The target is an HTH tetR-type domain-containing protein from Bacillota.

Target sequence: MKYNNEHVLELILDNTKLLLNTKGVKGWSMDQLATASGLAKNTLYKIIGSKKDAILDVINRDMNEVQHHLKERLKTEADTIMIEDLIDTFLLTFSKLHGKYLTEVLLEYPGNGPQIERQIQEMRWLLAELFELVKERSHLRADIDIELLFNCLRGISTELIRLGHTGESFAEKSRIAYGYLLKGICE

Starting binder sequence: MNPLAQMVDSFVSKNGGVDDDDVELLVVIFRRRLKRAVKKKNDEKLKEDIEILAKFIDILESSGNHNEEHLRKLFELYFKFSSELKS

Predicted structure:
């Protein structure tokens, strides 16, 4: 416990995310999470709290990771930002934040909706700023509808997941497909 | 709705205050957006973004924010780009 509290918490959150991705919000129990994590049920509850708490902690961790990445890239010198940074950022965002299970969370826990929506909107603002920087550096078209572009990239990721791509296969194919789209709109 | 104003409002509202890392980020974002507005000769956008910057400066001063380097950078942006608007 003392020497690796963060490691145990990370294991619980990773297992929670796996259950969310494979079984949705309602399709699993705290018993299954305890078994997957190698913990007694009482120990699990003491560390993470309820099923709701575990789910919200996964979302918060993943949103914080994406936001941290965006903030760090935006603080970096403008002359080092390339279209590959945009590709990398979209890959991180869609691998961490699947819209489908977020929709289920919003339906199951509507009281948490306003805060989750604010976090999503902040990420979209940061993404839009990164996009503008890349646009200036990479000679992208001036007439790009950024919201439509985000929807197209989201659609690529959603279809790859629906076709069964996971892990490294998802990352590899997503990177290629984002590259087709984003590099194809360069002037 | 100006996305910059919404972003500033969101950052200012968090946890009852604005942390130094977020202020550093906003300095960078303000600088980039103001330069972009001047380059594109978009005086309406430039004026709008300057007004948002002024409000953010007021919020930081009112909060008792003691990071004078952040305030110095924000004031430099405000004065520089206010003069661009008048040219």
């Amino acid at each position: 416990m003392k020497y690796n509290n963060e490691h145990v918490l990370e294991l619980i959150l990773d297992n929670t995310k796996l259950l969310l991705n494979t079984k949705g919000v309602k399709g699993w129990s705290m018993d299954q999470l305890a078994t997957a994590s190698g913990l007694a049920k009482n120990t699990l509850y003491k560390i993470i709290g309820s099923k709701k708490d575990a789910i919200l902690d996964v979302i918060n961790r993943d949103m914080n990771e994406v936001q941290h990445h965006l903030k760090e890239r935006l603080k970096t010198e403008a002359d080092t930002i390339m279209i590959e940074d945009l590709i990398d950022t979209f890959l991180l965002t869609f691998s961490k934040l699947h819209g489908k299970y977020l929709t289920e969370v919003l339906l199951e826990y509507p009281g948490n909706g306003p805060q989750i929506e604010r976090q999503i909107q902040e990420m979209r603002w940061l993404l839009a700023e990164l996009f503008e920087l890349v646009k200036e550096r990479s000679h992208l078209r001036a007439d790009i509808d950024i919201e439509l572009l985000f929807n197209c990239l989201r659609g690529i990721s959603t279809e790859l997941i629906r076709l069964g791509h996971t892990g490294e296969s998802f990352a590899e194919k997503s990177r290629i497909a984002y590259g087709y789209l984003l590099k194809g709109i360069c002037e | 709705m100006n996305p910059l104003a919404q972003m500033v409002d969101s950052f200012v509202s968090k946890n009852g205050g604005v942390d130094d890392d977020d202020v550093e980020l906003l300095v960078v974002i303000f600088r980039r957006r103001l330069k972009r507005a001047v380059k594109k000769k978009n005086d309406e956008k430039l004026k709008e973004d300057i007004e948002i910057l002024a409000k953010f400066i007021d919020i930081l001063e009112s909060s008792g924010n003691h990071n004078e380097e952040h305030l110095r950078k924000l004031f430099e942006l405000y004065f520089k780009f206010s003069s661009e608007l008048k040219s």

All structures and outcomes here reflect how a model sees the interface, and none comes from a laboratory measurement.

## Variant 1: positions 21 and 36

In the binder's second helix, Asp21 to Arg and Arg36 to Gln together decrease predicted affinity. Position 21 only grazes target Lys75 either way, while neutral Gln36 gives up the salt bridge to target Glu136. Binder Arg32 also loses its hydrogen bonds to the backbone of target Leu74 and Thr76. New salt bridges, from Arg32 to target Glu129 and binder Glu24 to target Lys75, apparently do not compensate.

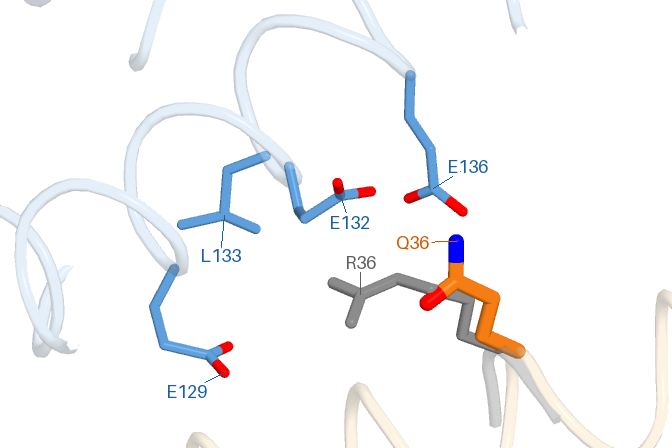
Arg36 to Gln near target Glu129, Glu132 and Glu136, with the old side chain gray, the new one orange and target residues blue. Dashes in these pictures mark polar contacts in a single prediction; the discussion ignores those that don't recur across predictions.

## Variant 2: positions 3 and 32

With Pro3 to Leu in the first helix and Arg32 to Asp in the second, the binder ranks far worse. The model cannot place it reliably, so the new contacts are unknown. Aspartate cannot donate arginine's hydrogen bonds and would bring negative charge toward an acidic surface, though Leu3 may also contribute.

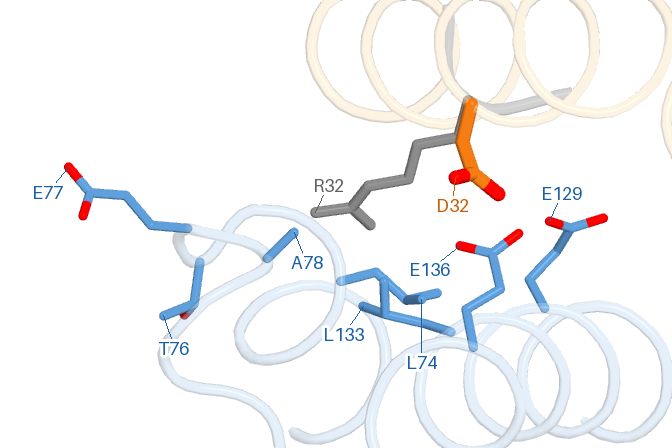
Arg32 to Asp near target Leu74, Thr76 and Glu129, with the variant laid onto the earlier pose.

## Variant 3: positions 7 and 10

Met7 to Gln and Ser10 to Tyr, both in the first helix, weaken the modelled interaction. Gln7 rests against target Trp125 as methionine does. Ser10 hydrogen-bonds to target Glu122 and packs against it and Trp125, whereas Tyr10 merely brushes target Arg118. The ring may be too large for the serine's place.

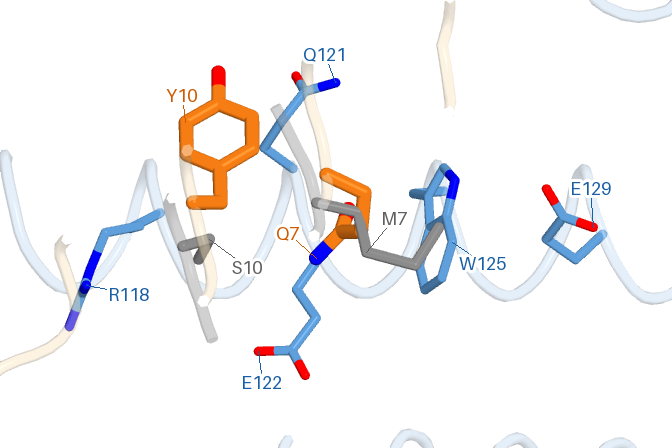
Ser10 to Tyr and Met7 to Gln beside target Arg118, Glu122 and Trp125.

## Variant 4: positions 32 and 33

Arg32 to Leu and Arg33 to Asn leave predicted affinity about level. Leu32 trades backbone hydrogen bonds for nonpolar packing against target Leu133, and Asn33 replaces a salt bridge to target Glu129 with a hydrogen bond. Salt bridges also form from binder Arg36 to Glu129 and binder Glu24 to target Lys75. Neither replaced arginine seems indispensable, but the starting sequence remains the working design.

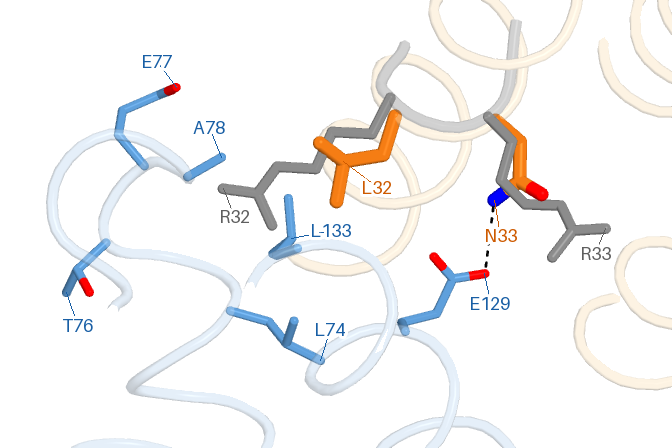
Arg32 to Leu and Arg33 to Asn beside target Leu74, Glu129 and Leu133.

## Variant 5: positions 11 and 36

The model finds the binder less likely to bind with Phe11 to Asn and Arg36 to His. The first-helix Phe11 lies against target Glu122, but the smaller asparagine finds no lasting partner. His36 touches target Glu136 without a salt bridge, as suits a shorter, mostly neutral side chain. Either loss could matter.

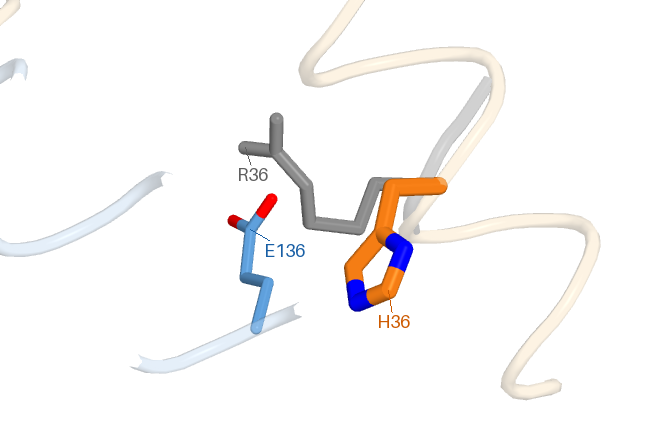
Arg36 to His beside target Glu136, with the old binder laid onto the new pose.

## Variant 6: positions 7 and 22

Predicted affinity falls sharply with Met7 to Ile and Asp22 to Gln. No dependable binding arrangement emerges. In the working design, Met7 lies on target Trp125, and Asp22, in the second helix, pairs with target Lys71. Glutamine lacks the charge for that pairing, and branched isoleucine may fit the tryptophan less well, but their effects cannot be separated.

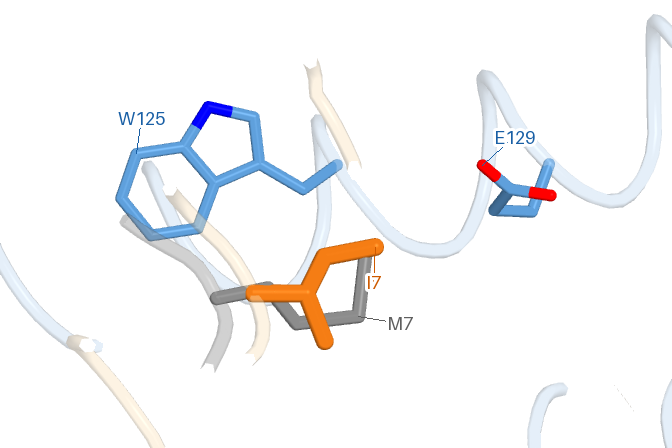
Met7 to Ile near target Trp125 and Glu129.

## Variant 7: positions 14 and 33

Combining Lys14 to Leu with Arg33 to Lys gives a variant that ranks worse. Lys33 preserves the salt bridge to target Glu129. Leu14, in the loop after the first helix, loses the one to target Glu122, and binder Ser10's hydrogen bond to that glutamate also disappears. These losses seem to outweigh relieving any repulsion between Lys14 and target Lys71.

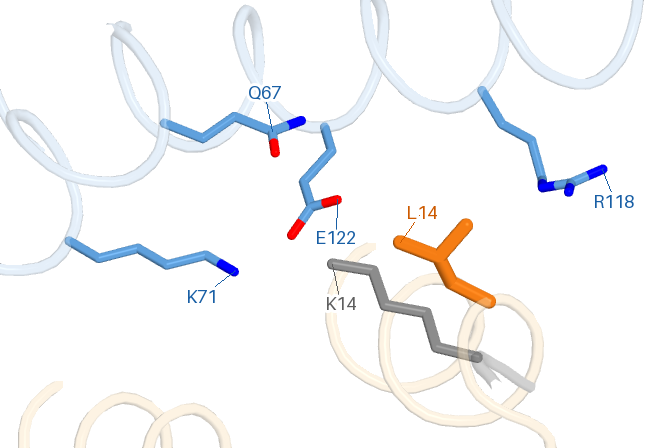
Lys14 to Leu near target Lys71, Arg118 and Glu122.

## Variant 8: positions 28 and 32

Val28 to Met and Arg32 to Val, a turn apart in the second helix, make the modelled interaction much weaker. The binder's placement becomes uncertain. Val28 only skims target Leu74, and methionine might crowd it. Valine at 32 offers neither arginine's hydrogen bonds nor leucine's reach toward target Leu133, which could also explain the drop.

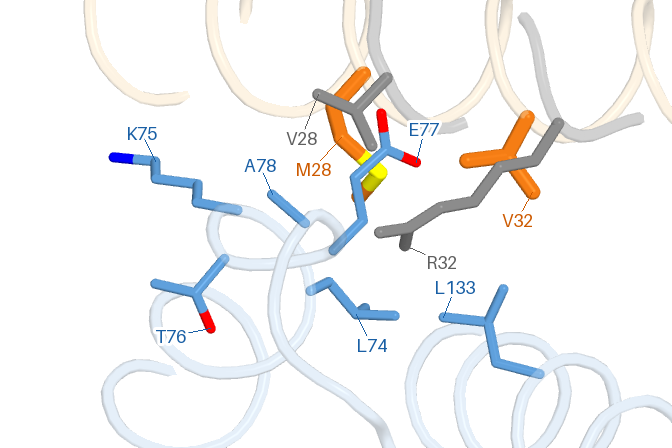
Arg32 to Val and Val28 to Met near target Leu74, Thr76 and Leu133.

## Variant 9: positions 11 and 36

Phe11 to Met with Arg36 to Tyr decreases predicted affinity. Met11 does not maintain the ring's contact with target Glu122, and Tyr36 packs against target Glu136 without pairing charges. Binder Met7 gains contact with target Leu126, but binder Arg32 loses its hydrogen bond to target Thr76. As in variant 5, packing at 36 does not appear to offset the losses.

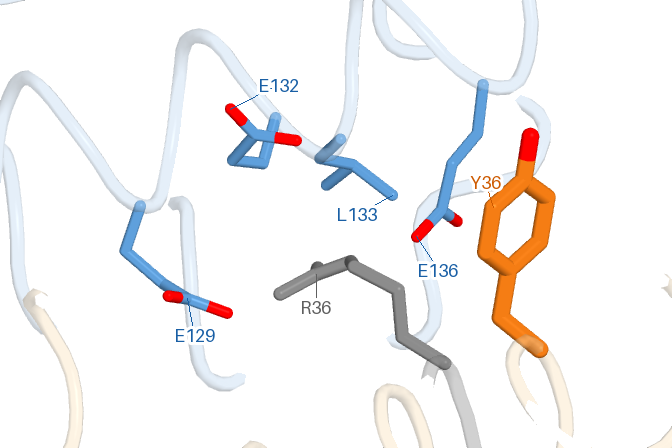
Arg36 to Tyr near target Glu132, Leu133 and Glu136.

## Variant 10: positions 25 and 28

After Leu25 to Arg and Val28 to Ala, the binder is far less likely to bind, by the model. No trustworthy pose remains. In the working design, Leu25 of the second helix nestles among target Lys71, Leu74 and Lys75. Arginine would plausibly disturb that packing and repel the lysines, while the smaller Ala28 might loosen the fit further.

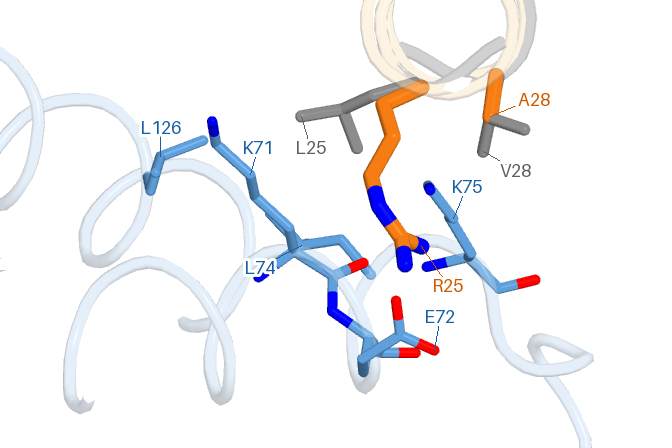
Leu25 to Arg and Val28 to Ala near target Lys71, Leu74 and Lys75, with the variant laid onto the earlier pose.

## Variant 11: positions 11 and 21

Predicted affinity falls with Phe11 to Leu and Asp21 to Glu. The longer Glu21 reaches target Lys75 for a salt bridge but also approaches the like-charged target Glu72. Leu11 leaves target Glu122 and only grazes target Lys71. Asparagine, methionine and leucine all lose the Glu122 contact, suggesting that it takes a ring.

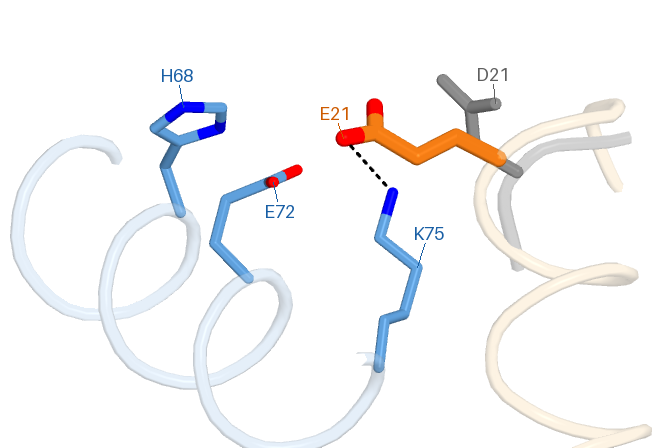
Asp21 to Glu near target His68, Glu72 and Lys75.

## Variant 12: positions 3 and 59

Pro3 to Arg and Ile59 to Ala increase predicted affinity. Proline scarcely reaches target Trp125, whereas Arg3 lies along Trp125 and target Ala128 and forms a salt bridge with target Glu129. Its long chain and charged tip suit an aromatic surface bordered by acids. Position 59, in the third helix, has no persistent target contact before or after, so Arg3 is the likelier cause, although it is not tested alone. Both edits enter the working design.

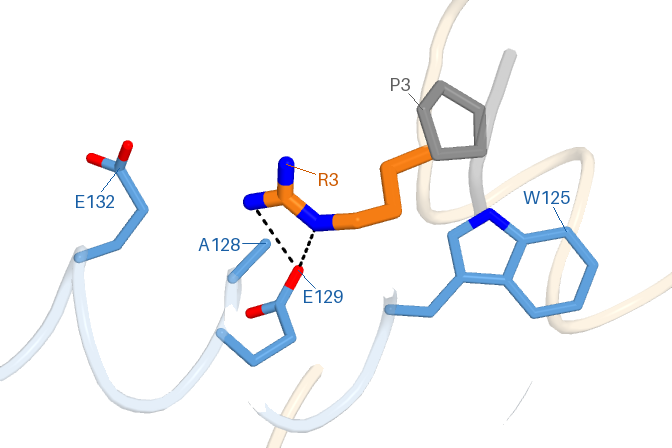
Pro3 to Arg beside target Trp125, Ala128 and Glu129.

## Variant 13: positions 7 and 32

With Met7 to Leu and Arg32 to Lys, the variant ranks worse than the new working design. Leu7 keeps target Trp125 and adds target Leu126, while Lys32 retains arginine's contacts with target Leu74, Thr76 and Leu133. These local contacts do not explain the decline. It may arise at target Glu129, which loses its salt bridge to binder Arg3 and its packing with binder Ile29.

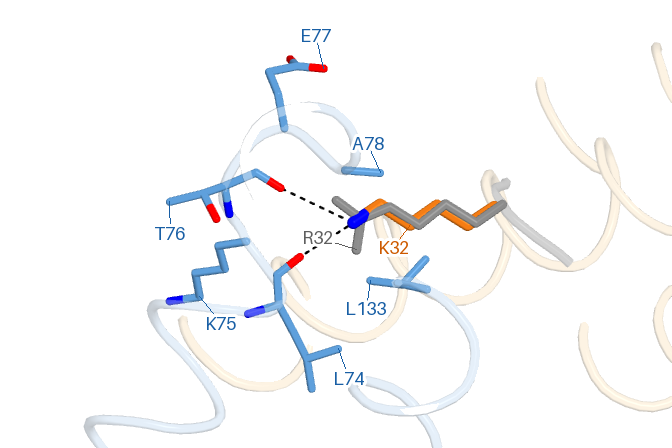
Arg32 to Lys beside target Leu74, Thr76 and Leu133.

## Variant 14: positions 11 and 33

The modelled interaction gets stronger with Phe11 to Tyr and Arg33 to His. Tyrosine keeps the ring against target Glu122 and adds a hydrogen bond, for which its hydroxyl is well suited. His33 exchanges the salt bridge to target Glu129 for a hydrogen bond and packing, while binder Arg3 still supplies a countercharge. Either edit may help, and both are carried into the working design.

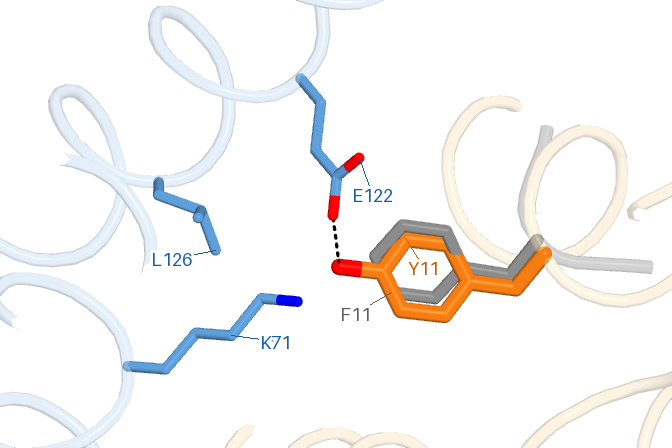
Phe11 to Tyr near target Lys71, Glu122 and Leu126.

## Variant 15: positions 21 and 29

Asp21 to Glu and Ile29 to Leu leave the ranking essentially unchanged. Leu29, in the second helix, packs against target Glu129 just as isoleucine does. Glu21 again nears target Glu72, this time without bridging to target Lys75. The working design stays as it is.

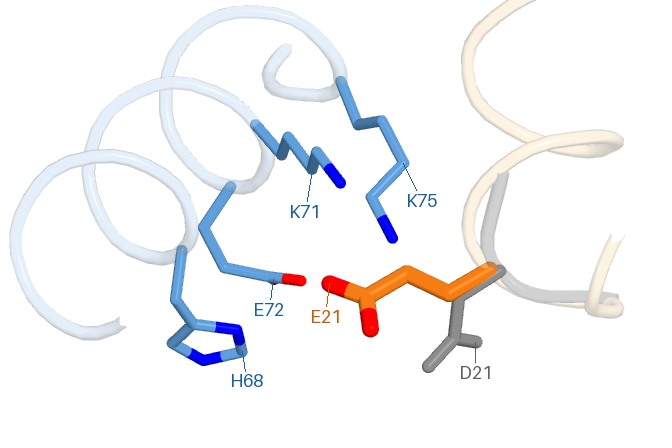
Asp21 to Glu near target Lys71, Glu72 and Lys75.

## What the target asks of a binder

The best design is variant 14, which ranks far better than the start and has a confidently predicted interface. It carries Pro3 to Arg, Phe11 to Tyr, Arg33 to His and Ile59 to Ala.

Final binder sequence: MNRLAQMVDSYVSKNGGVDDDDVELLVVIFRRHLKRAVKKKNDEKLKEDIEILAKFIDALESSGNHNEEHLRKLFELYFKFSSELKS

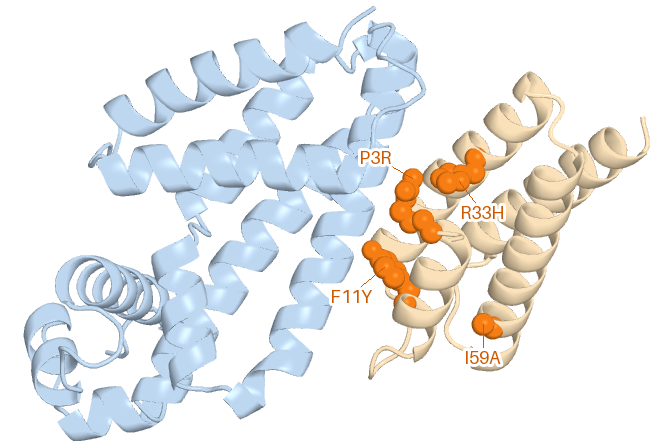
The final complex, with the target pale blue, the binder pale orange and side chains that differ from the start as orange spheres.

The predictions favor a first helix that covers target Trp125 with binder Arg3, Gln6, Met7 and a small Ser10. Around it, the target's glutamates call for positive charges or hydrogen-bond donors: binder Tyr11 and Lys14 for Glu122, Arg3 and His33 for Glu129, and Arg36 for Glu136. Position 33 appears to need a polar partner for Glu129 more than a charge.

Along the second helix, the predictions favor acidic Asp22 opposite target Lys71, nonpolar Leu25 against target Leu74 and the flanking lysines, and isoleucine or leucine at 29. Binder Arg32 reaches both the target backbone and Leu133, although leucine is tolerated there alongside Asn33.

Changes to avoid include losing the ring at 11, placing a bulky residue at 10, removing the charge at 14, 22 or 36, and introducing arginine at 25 or aspartate or valine at 32. Because every edit is tested with a partner, these single-position preferences remain inferences.